# Mutations in a minibinder against an Alicyclobacillaceae universal stress protein

The target is a universal stress protein from Alicyclobacillaceae.

Target sequence: MKRILYATDGSKSAQNAGQMAADIMNGFPEAQLIVLYVSTELAYPYNVGIEDYMEAERARAAEIETNVREELLSKFSPRTEFRYEVGRPALVICEVADEEDVDLVIVGSHGRNAIDRMFLGSVSNAVLQRSKQPVLVVKGV

Starting minibinder: QESRIEILAAILKQVEESPSAEAWLLFTLRRGKRLLRRVFLIFKDGGENKFWVTDPSRRELEELLASPDPRFPPALSLREAIDEIERA

Computed backbone of the complex, before any changes:
Amino acid sequence: MKRILYATDGSKSAQNAGQMAADIMNGFPEAQLIVLYVSTELAYPYNVGIEDYMEAERARAAEIETNVREELLSKFSPRTEFRYEVGRPALVICEVADEEDVDLVIVGSHGRNAIDRMFLGSVSNAVLQRSKQPVLVVKGV
Amino acid sequence: QESRIEILAAILKQVEESPSAEAWLLFTLRRGKRLLRRVFLIFKDGGENKFWVTDPSRRELEELLASPDPRFPPALSLREAIDEIERA
């Protein structure tokens, strides 16, 4: 085990996936962790809102990074890289996983906008369908 | 291929040792020209992990992941689940 990708949107199930990532990092002392936040790409005709939206998304990414560092991964800091990407989450997750040649992808079962009655959110389902690497989907509740 | 199998077996062992996880591990193994897709469903039940292995089609995977109560074969131990990975 050399490289793990943990993708998060700050949801409850993503936080549970972060705890699982920490547990796995404990079992593989040489593993590197990539923590990925993907900002959903917005395409619409108005340019005025896009800069405010992107600033809010960068602030959210920084907030998630701070939370992960303080609560889950402080002892793994030398082995952890944070990445911020823009695009369609499942596509970006799989592209980063391929680019970095990861051994494992970790995601939560649901995102921040998922309907609670669904067993699996649309992003996690799409990652499961597309990934060439093993995918560990961690249940949120 | 054998190195990938060893990595997958080690992942299952770590997930079993995790105090909090219900999870799905999906992976693809190449056996000759055939691609094999496995889904491990890992549940806590009274402090004991239970493993189920299935080889679904894409449609079956979507149905499995959409249902909280899919029909499963009998549960496997960790050793038996590792043996299923090695046999594949």

All structures and binding outcomes here are computed, and none has been measured.

## I7Y/S20L

In the starting design, the first parent, Ile7 in helix 1 grazes target Met1 and Asp103, and loop residue Ser20 grazes target Gln19 and Asp23. Predicted affinity is essentially unchanged, so the parent stays. Tyr7 packs against target Met1, Phe28 and Asp103 and hydrogen bonds to the Asp103 backbone, while Leu20 meets target Asn16 and Met20. The added contacts bring no evident benefit.

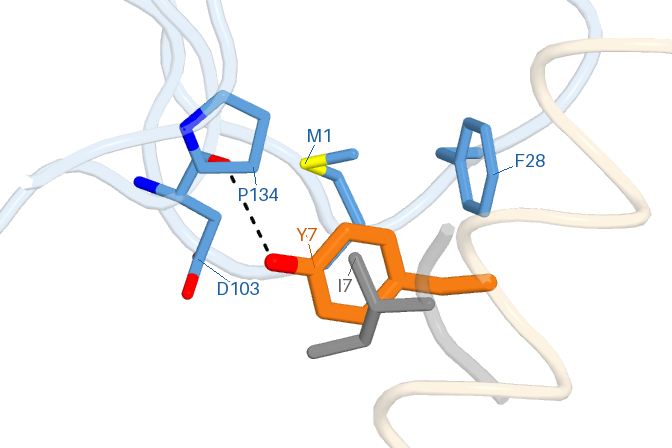
I7Y near target Met1, Phe28, Asp103 and Pro134, with the old side chain gray, the new one orange and target residues blue. In every panel, a dashed line is a polar contact in that particular model; the description keeps to bonds found in a majority of the models.

## R37A/L65V/P68K

Binder Arg37 in strand 2 has no stable contact, Leu65 in helix 2 packs against target Leu120 and Leu128, and loop residue Pro68 brushes target Phe119. The mutant comes out behind in the prediction and is dropped. It cannot be placed reliably on the target, so contacts offer no explanation.

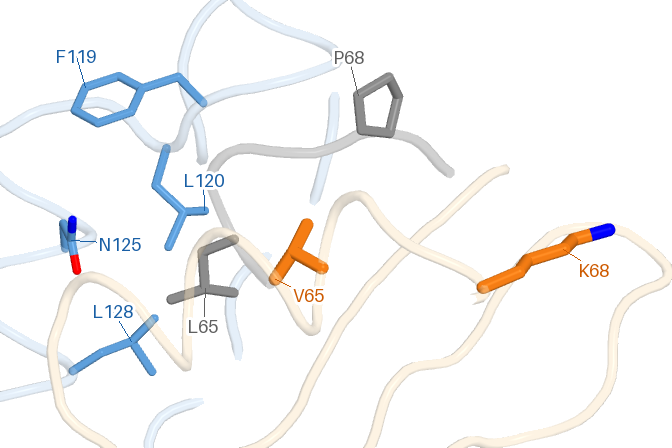
L65V and P68K with target Phe119, Leu120, Asn125 and Leu128.

## T28P/L65T

Binder Thr28 in strand 1 has no lasting contact, and Leu65 lies against target Leu120 and Leu128. Predicted affinity rises, making this mutant the parent. Pro28 packs on target Gln133 and Pro134. Thr65 still meets target Leu120 and hydrogen bonds to Asn125, so its methyl and hydroxyl groups may suit this partly polar patch. Binder Arg37 also gains a hydrogen bond to the target's Leu128 backbone. Either mutation could be responsible.

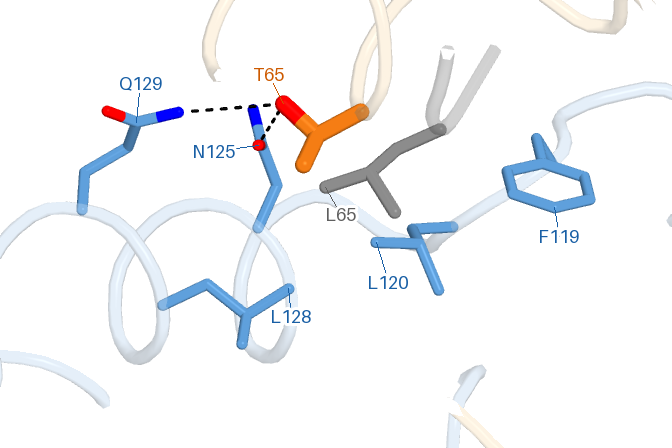
L65T with target Phe119, Leu120, Asn125, Leu128 and Gln129.

## R4M/W24Y

Arg4 in helix 1 skims target Pro134. Trp24 in strand 1 rests on target Phe119 and pairs its backbone with Val137. Predicted affinity holds steady and the parent is kept. Met4 finds no stable partner, while Tyr24 reproduces the tryptophan's contacts, suggesting that either ring serves here.

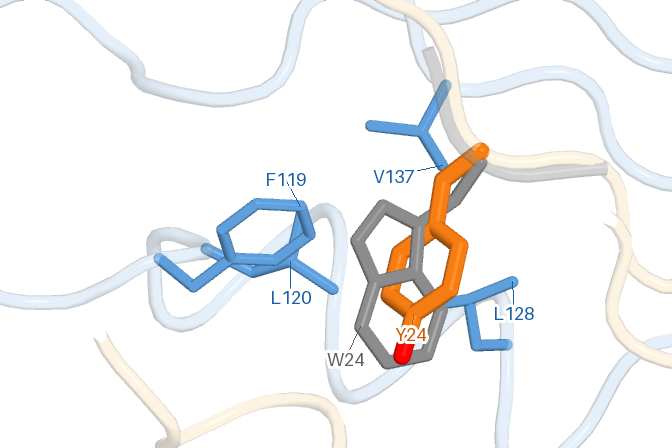
W24Y with target Phe119, Leu120, Leu128 and Val137.

## F27A/L64V

Phe27 in strand 1 covers target Pro134, whereas Leu64 in helix 2 has no steady partner on the target. This mutant is expected to be a weaker binder and is set aside. Neither new residue holds a contact. Losing the aromatic ring against the proline is a likely cost, though Val64 could also unsettle its helix.

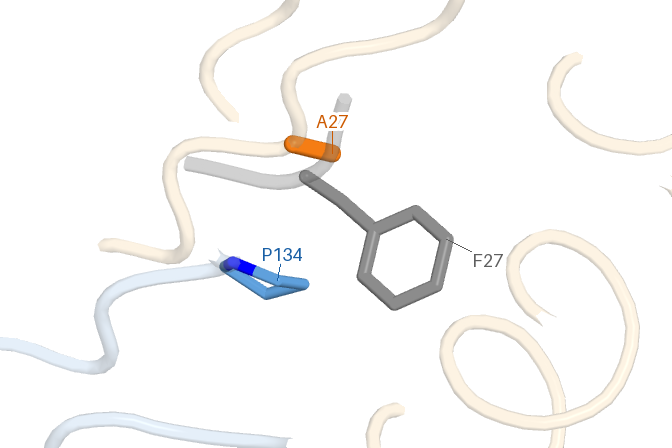
F27A with target Pro134.

## L25I/L61F

Leu25 in strand 1 packs on target Leu136, and Leu61 in helix 2 on target Gln129. Predicted affinity falls, so the parent remains. Ile25 keeps its contact and Phe61 reaches target Leu128 as well as Gln129, but binder Arg37 loses its hydrogen bond. Either the altered branching or the bulkier ring may disturb the fit.

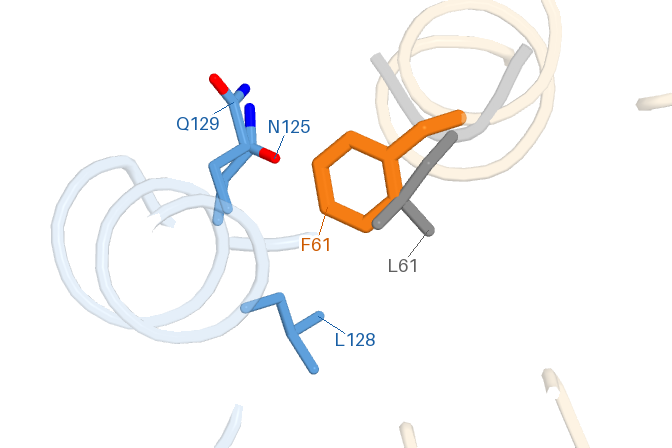
L61F with target Asn125, Leu128 and Gln129.

## L25I/E62L

Binder Leu25, on target Leu136, again becomes isoleucine, now with a mutation of Glu62 in helix 2, which grazes target Gln129. The pair comes out behind in the prediction and is not kept. Ile25 still meets target Leu136, Leu62 only brushes target Asn125 and Gln129, and binder Arg37 again loses its bond. The shared L25I is the natural suspect, although it is never tested alone.

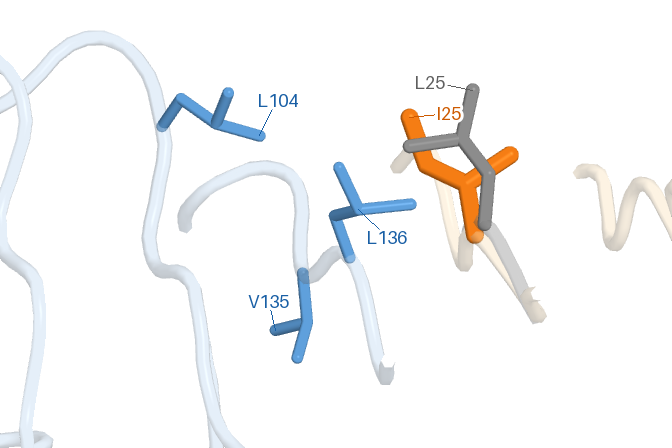
L25I with target Leu104, Val135 and Leu136.

## L41Y/T65L

Leu41 in strand 2 has no stable contact, while binder Thr65 touches target Leu120 and hydrogen bonds to Asn125. Predicted affinity barely moves, and the parent stays. Tyr41 reaches target Phe119, and the restored Leu65 packs on target Leu120, Asn125, Leu128 and Gln129. Broader packing may offset the missing hydrogen bond, or the earlier gain may owe more to binder Pro28.

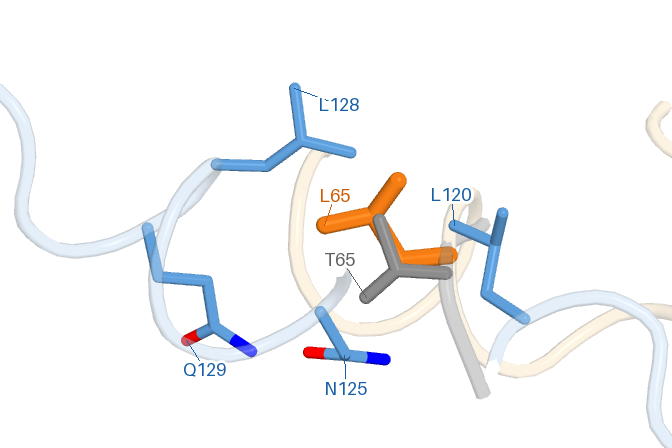
T65L with target Leu120, Asn125, Leu128 and Gln129.

## R37H/R58D

Binder Arg37 hydrogen bonds to the target's Leu128 backbone, and Arg58 in helix 2 lightly touches target Gln129. Predicted affinity decreases, and both arginines are retained. His37 only grazes target Leu128, and Asp58 has no steady contact. The shorter side chains seem to lose their hold on this helix, and the charge reversal may contribute.

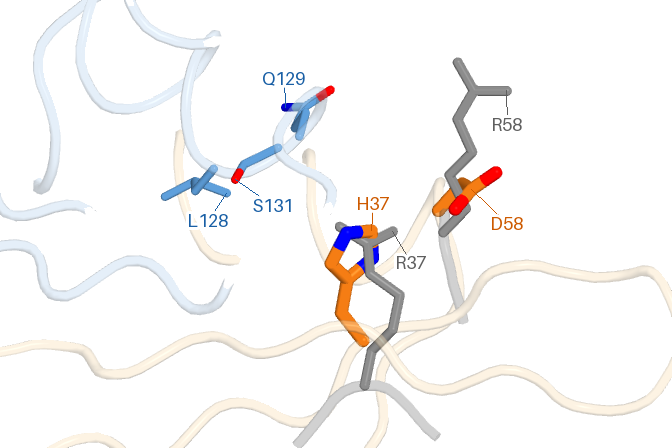
R37H and R58D with target Leu128, Gln129 and Ser131.

## Q14R/W24Y/L26V

Gln14 in helix 1 packs on target Ile24 and Gly27. In strand 1, Trp24 and Leu26 rest on target Phe119 and Leu128 and pair their backbones with target Val137 and Val135, respectively. The mutant is expected to be a stronger binder and becomes the parent. Arg14 hydrogen bonds to the target's Asp23 backbone, while Tyr24 and Val26 preserve the strand's contacts. Since W24Y made no apparent difference alongside R4M, the gain may come from arginine's reach or valine's preference for strands.

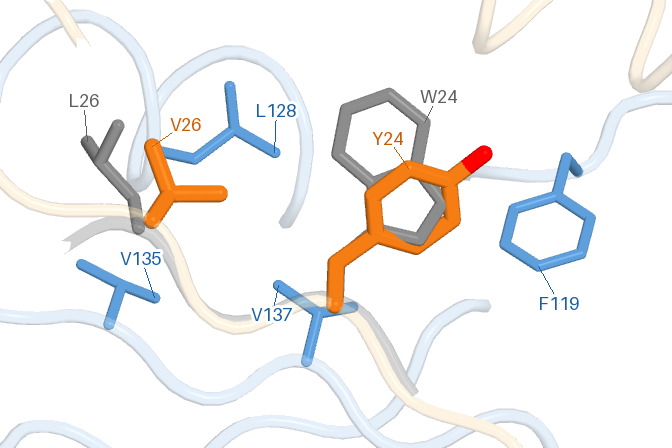
W24Y and L26V with target Phe119, Leu128, Val135 and Val137.

## L25M/V26W

Binder Leu25 sits on target Leu136, and Val26 packs on target Leu128 while pairing with Val135. Predicted affinity falls sharply, so the parent stands. Met25 and Trp26 keep these partners, but helix 1 loses contacts with target Met1, Asp23 and Pro134. Tryptophan may be too large for a site that accepts leucine and valine, shifting the binder, though Met25 could share the blame.

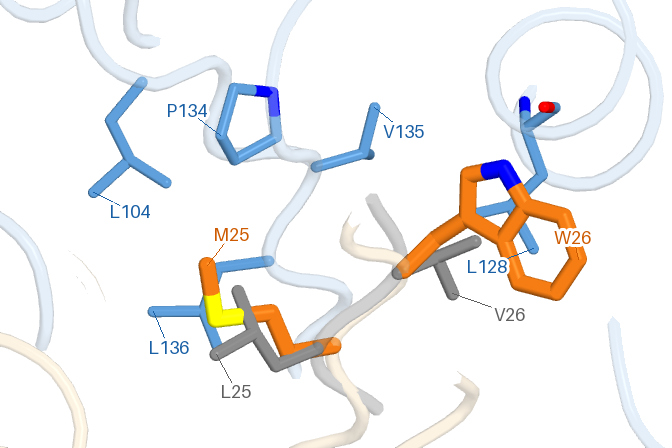
V26W and L25M with target Leu104, Leu128, Pro134, Val135 and Leu136.

## Y24Q/F27Y

Binder Tyr24 lies on target Phe119 and pairs with Val137, while Phe27 covers target Pro134. The mutant comes out far behind in the prediction and is discarded. Both new residues keep those contacts, although binder Arg14 and Arg37 lose hydrogen bonds to target Asp23 and Ser131. Glutamine may be a poor substitute for a ring against Phe119, or the hydroxyl of Tyr27 may sit badly in nonpolar surroundings.

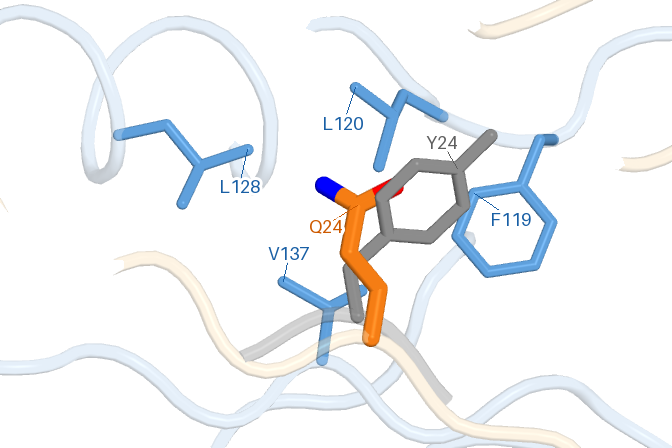
Y24Q with target Phe119, Leu120, Leu128 and Val137.

## Y24W/L61V

Binder Tyr24 meets target Phe119 and Val137, and Leu61 now packs on target Leu128 and Gln129. A large decrease in predicted affinity leaves the parent in place. Trp24 keeps the strand pairing, but Val61 only skims target Leu120 and Leu128, and binder Arg37 loses its bonds to the Leu128 and Gln129 backbones. Tryptophan served in earlier parents, so the shorter, less helix-friendly valine is the likelier cause.

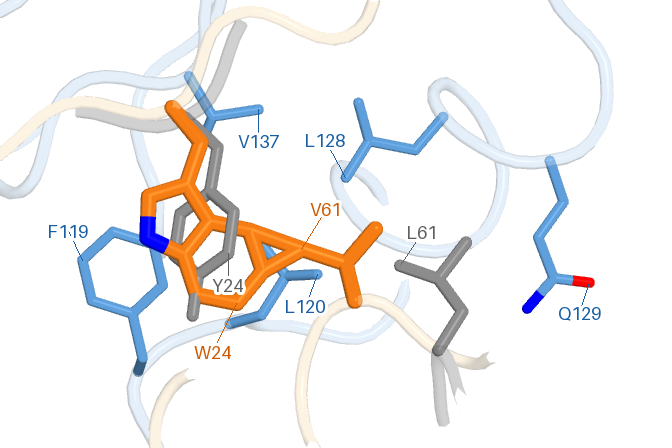
Y24W and L61V with target Phe119, Leu120, Leu128, Gln129 and Val137.

## A23M/R37F

Ala23 in strand 1 grazes target Leu136, Val137 and Val138. Binder Arg37 hydrogen bonds to the backbone of target Leu128, Gln129 and Ser131. Predicted affinity increases, and the mutant takes over as parent. Met23 packs against target Met20, Leu136 and Val138, plausibly filling a hydrophobic patch that alanine left open. Phe37 rests on target Gln129, which binder Arg58 and Glu62 now engage too. The mutations' shares are unknown, but Arg37's hydrogen bonds are dispensable in this combination.

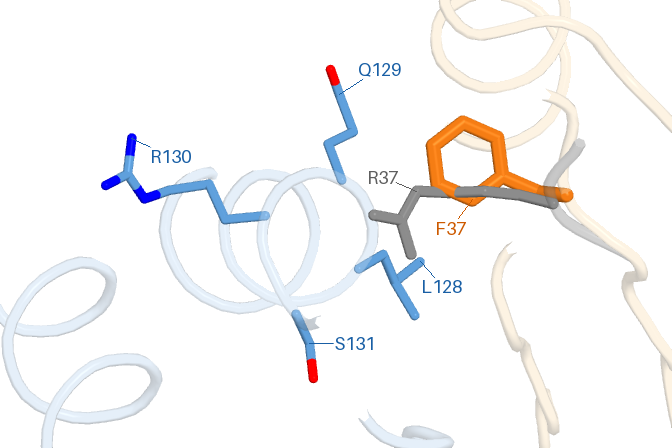
R37F with target Leu128, Gln129, Arg130 and Ser131.

## E17A/P19R/S20V

Glu17 in helix 1 and Pro19 in the following loop have no stable contacts, and binder Ser20 brushes target Val141. This mutant is expected to be a much weaker binder and is dropped. Ala17 stays clear of the target, Arg19 grazes target Val141, and Val20 packs on target Val138. Binder Glu2 loses a hydrogen bond to target Met1, but contacts hardly explain so large a change. Removing proline may loosen the loop.

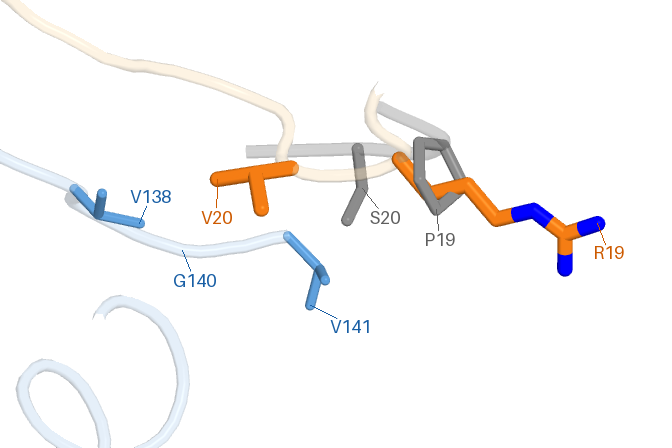
S20V and P19R with target Val138, Gly140 and Val141.

## S20V/R30I

Binder Ser20 lightly touches target Val141, and Arg30 in strand 1 has no lasting contact. The mutant comes out level in the prediction, so the parent is kept. Val20 again meets target Val138, while Ile30 finds no partner. S20V thus looks tolerable, pointing to E17A or P19R in the previous mutant.

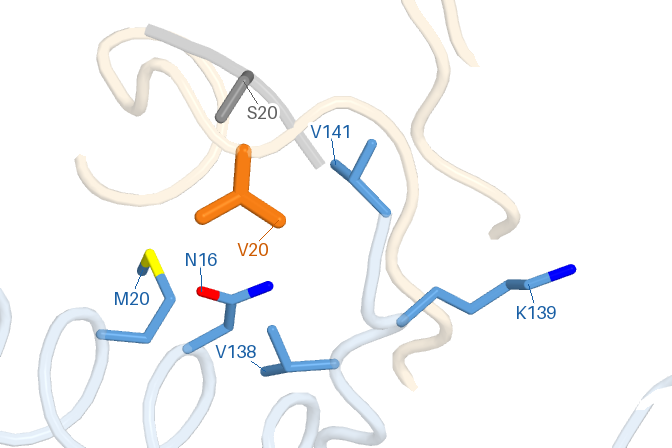
S20V with target Asn16, Met20, Val138, Lys139 and Val141.

## L25Y/F37L/R58D

Binder Leu25 packs on target Leu136 and Phe37 on target Gln129, whose backbone accepts a hydrogen bond from binder Arg58. Predicted affinity falls steeply, and the mutant is rejected. No dependable complex emerges to inspect. Tyrosine may crowd the paired strand, while the other mutations could undo the hold on Gln129.

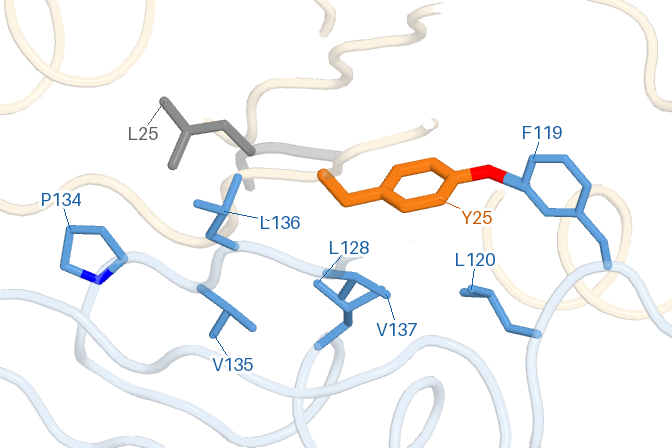
L25Y with target Phe119, Leu120, Leu128, Pro134, Val135, Leu136 and Val137.

## What the predictions favor

The best design carries Q14R/A23M/W24Y/L26V/T28P/R37F/L65T. It has a confidently modelled interface and is expected to be a much stronger binder than the starting design.

Final sequence: QESRIEILAAILKRVEESPSAEMYLVFPLRRGKRLLFRVFLIFKDGGENKFWVTDPSRRELEELTASPDPRFPPALSLREAIDEIERA

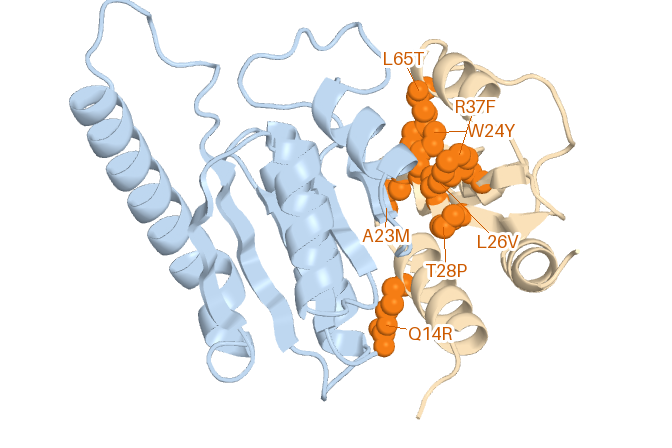
The final complex, with the target pale blue, the binder pale orange and side chains that differ from the start as orange spheres.

The predictions favor extending the target's sheet, with binder Glu22, Tyr24 and Val26 pairing their backbones with target Lys139, Val137 and Val135. Glu22 also forms a salt bridge with Lys139. Along this binder strand, they favor a long hydrophobic side chain at 23, an aromatic ring at 24, leucine at 25, a modest aliphatic residue at 26, and phenylalanine and proline at 27 and 28.

On one flank, binder Ile7, Leu8, Ile11 and Val15 supply nonpolar packing against target Met1, Met20, Leu104, Pro134 and Leu136. On the other, binder Phe37, Arg58 and Glu62 gather around target Gln129, and threonine or leucine at 65 covers target Leu120.

The changes to avoid, all seen only in combinations, are replacing binder Leu25 or Leu61, placing great bulk at 26, removing the ring at 24, altering Phe27, putting aspartate at 58, and mutating Glu17 and Pro19. Extra contacts at the rim do not by themselves ensure a rise in predicted affinity.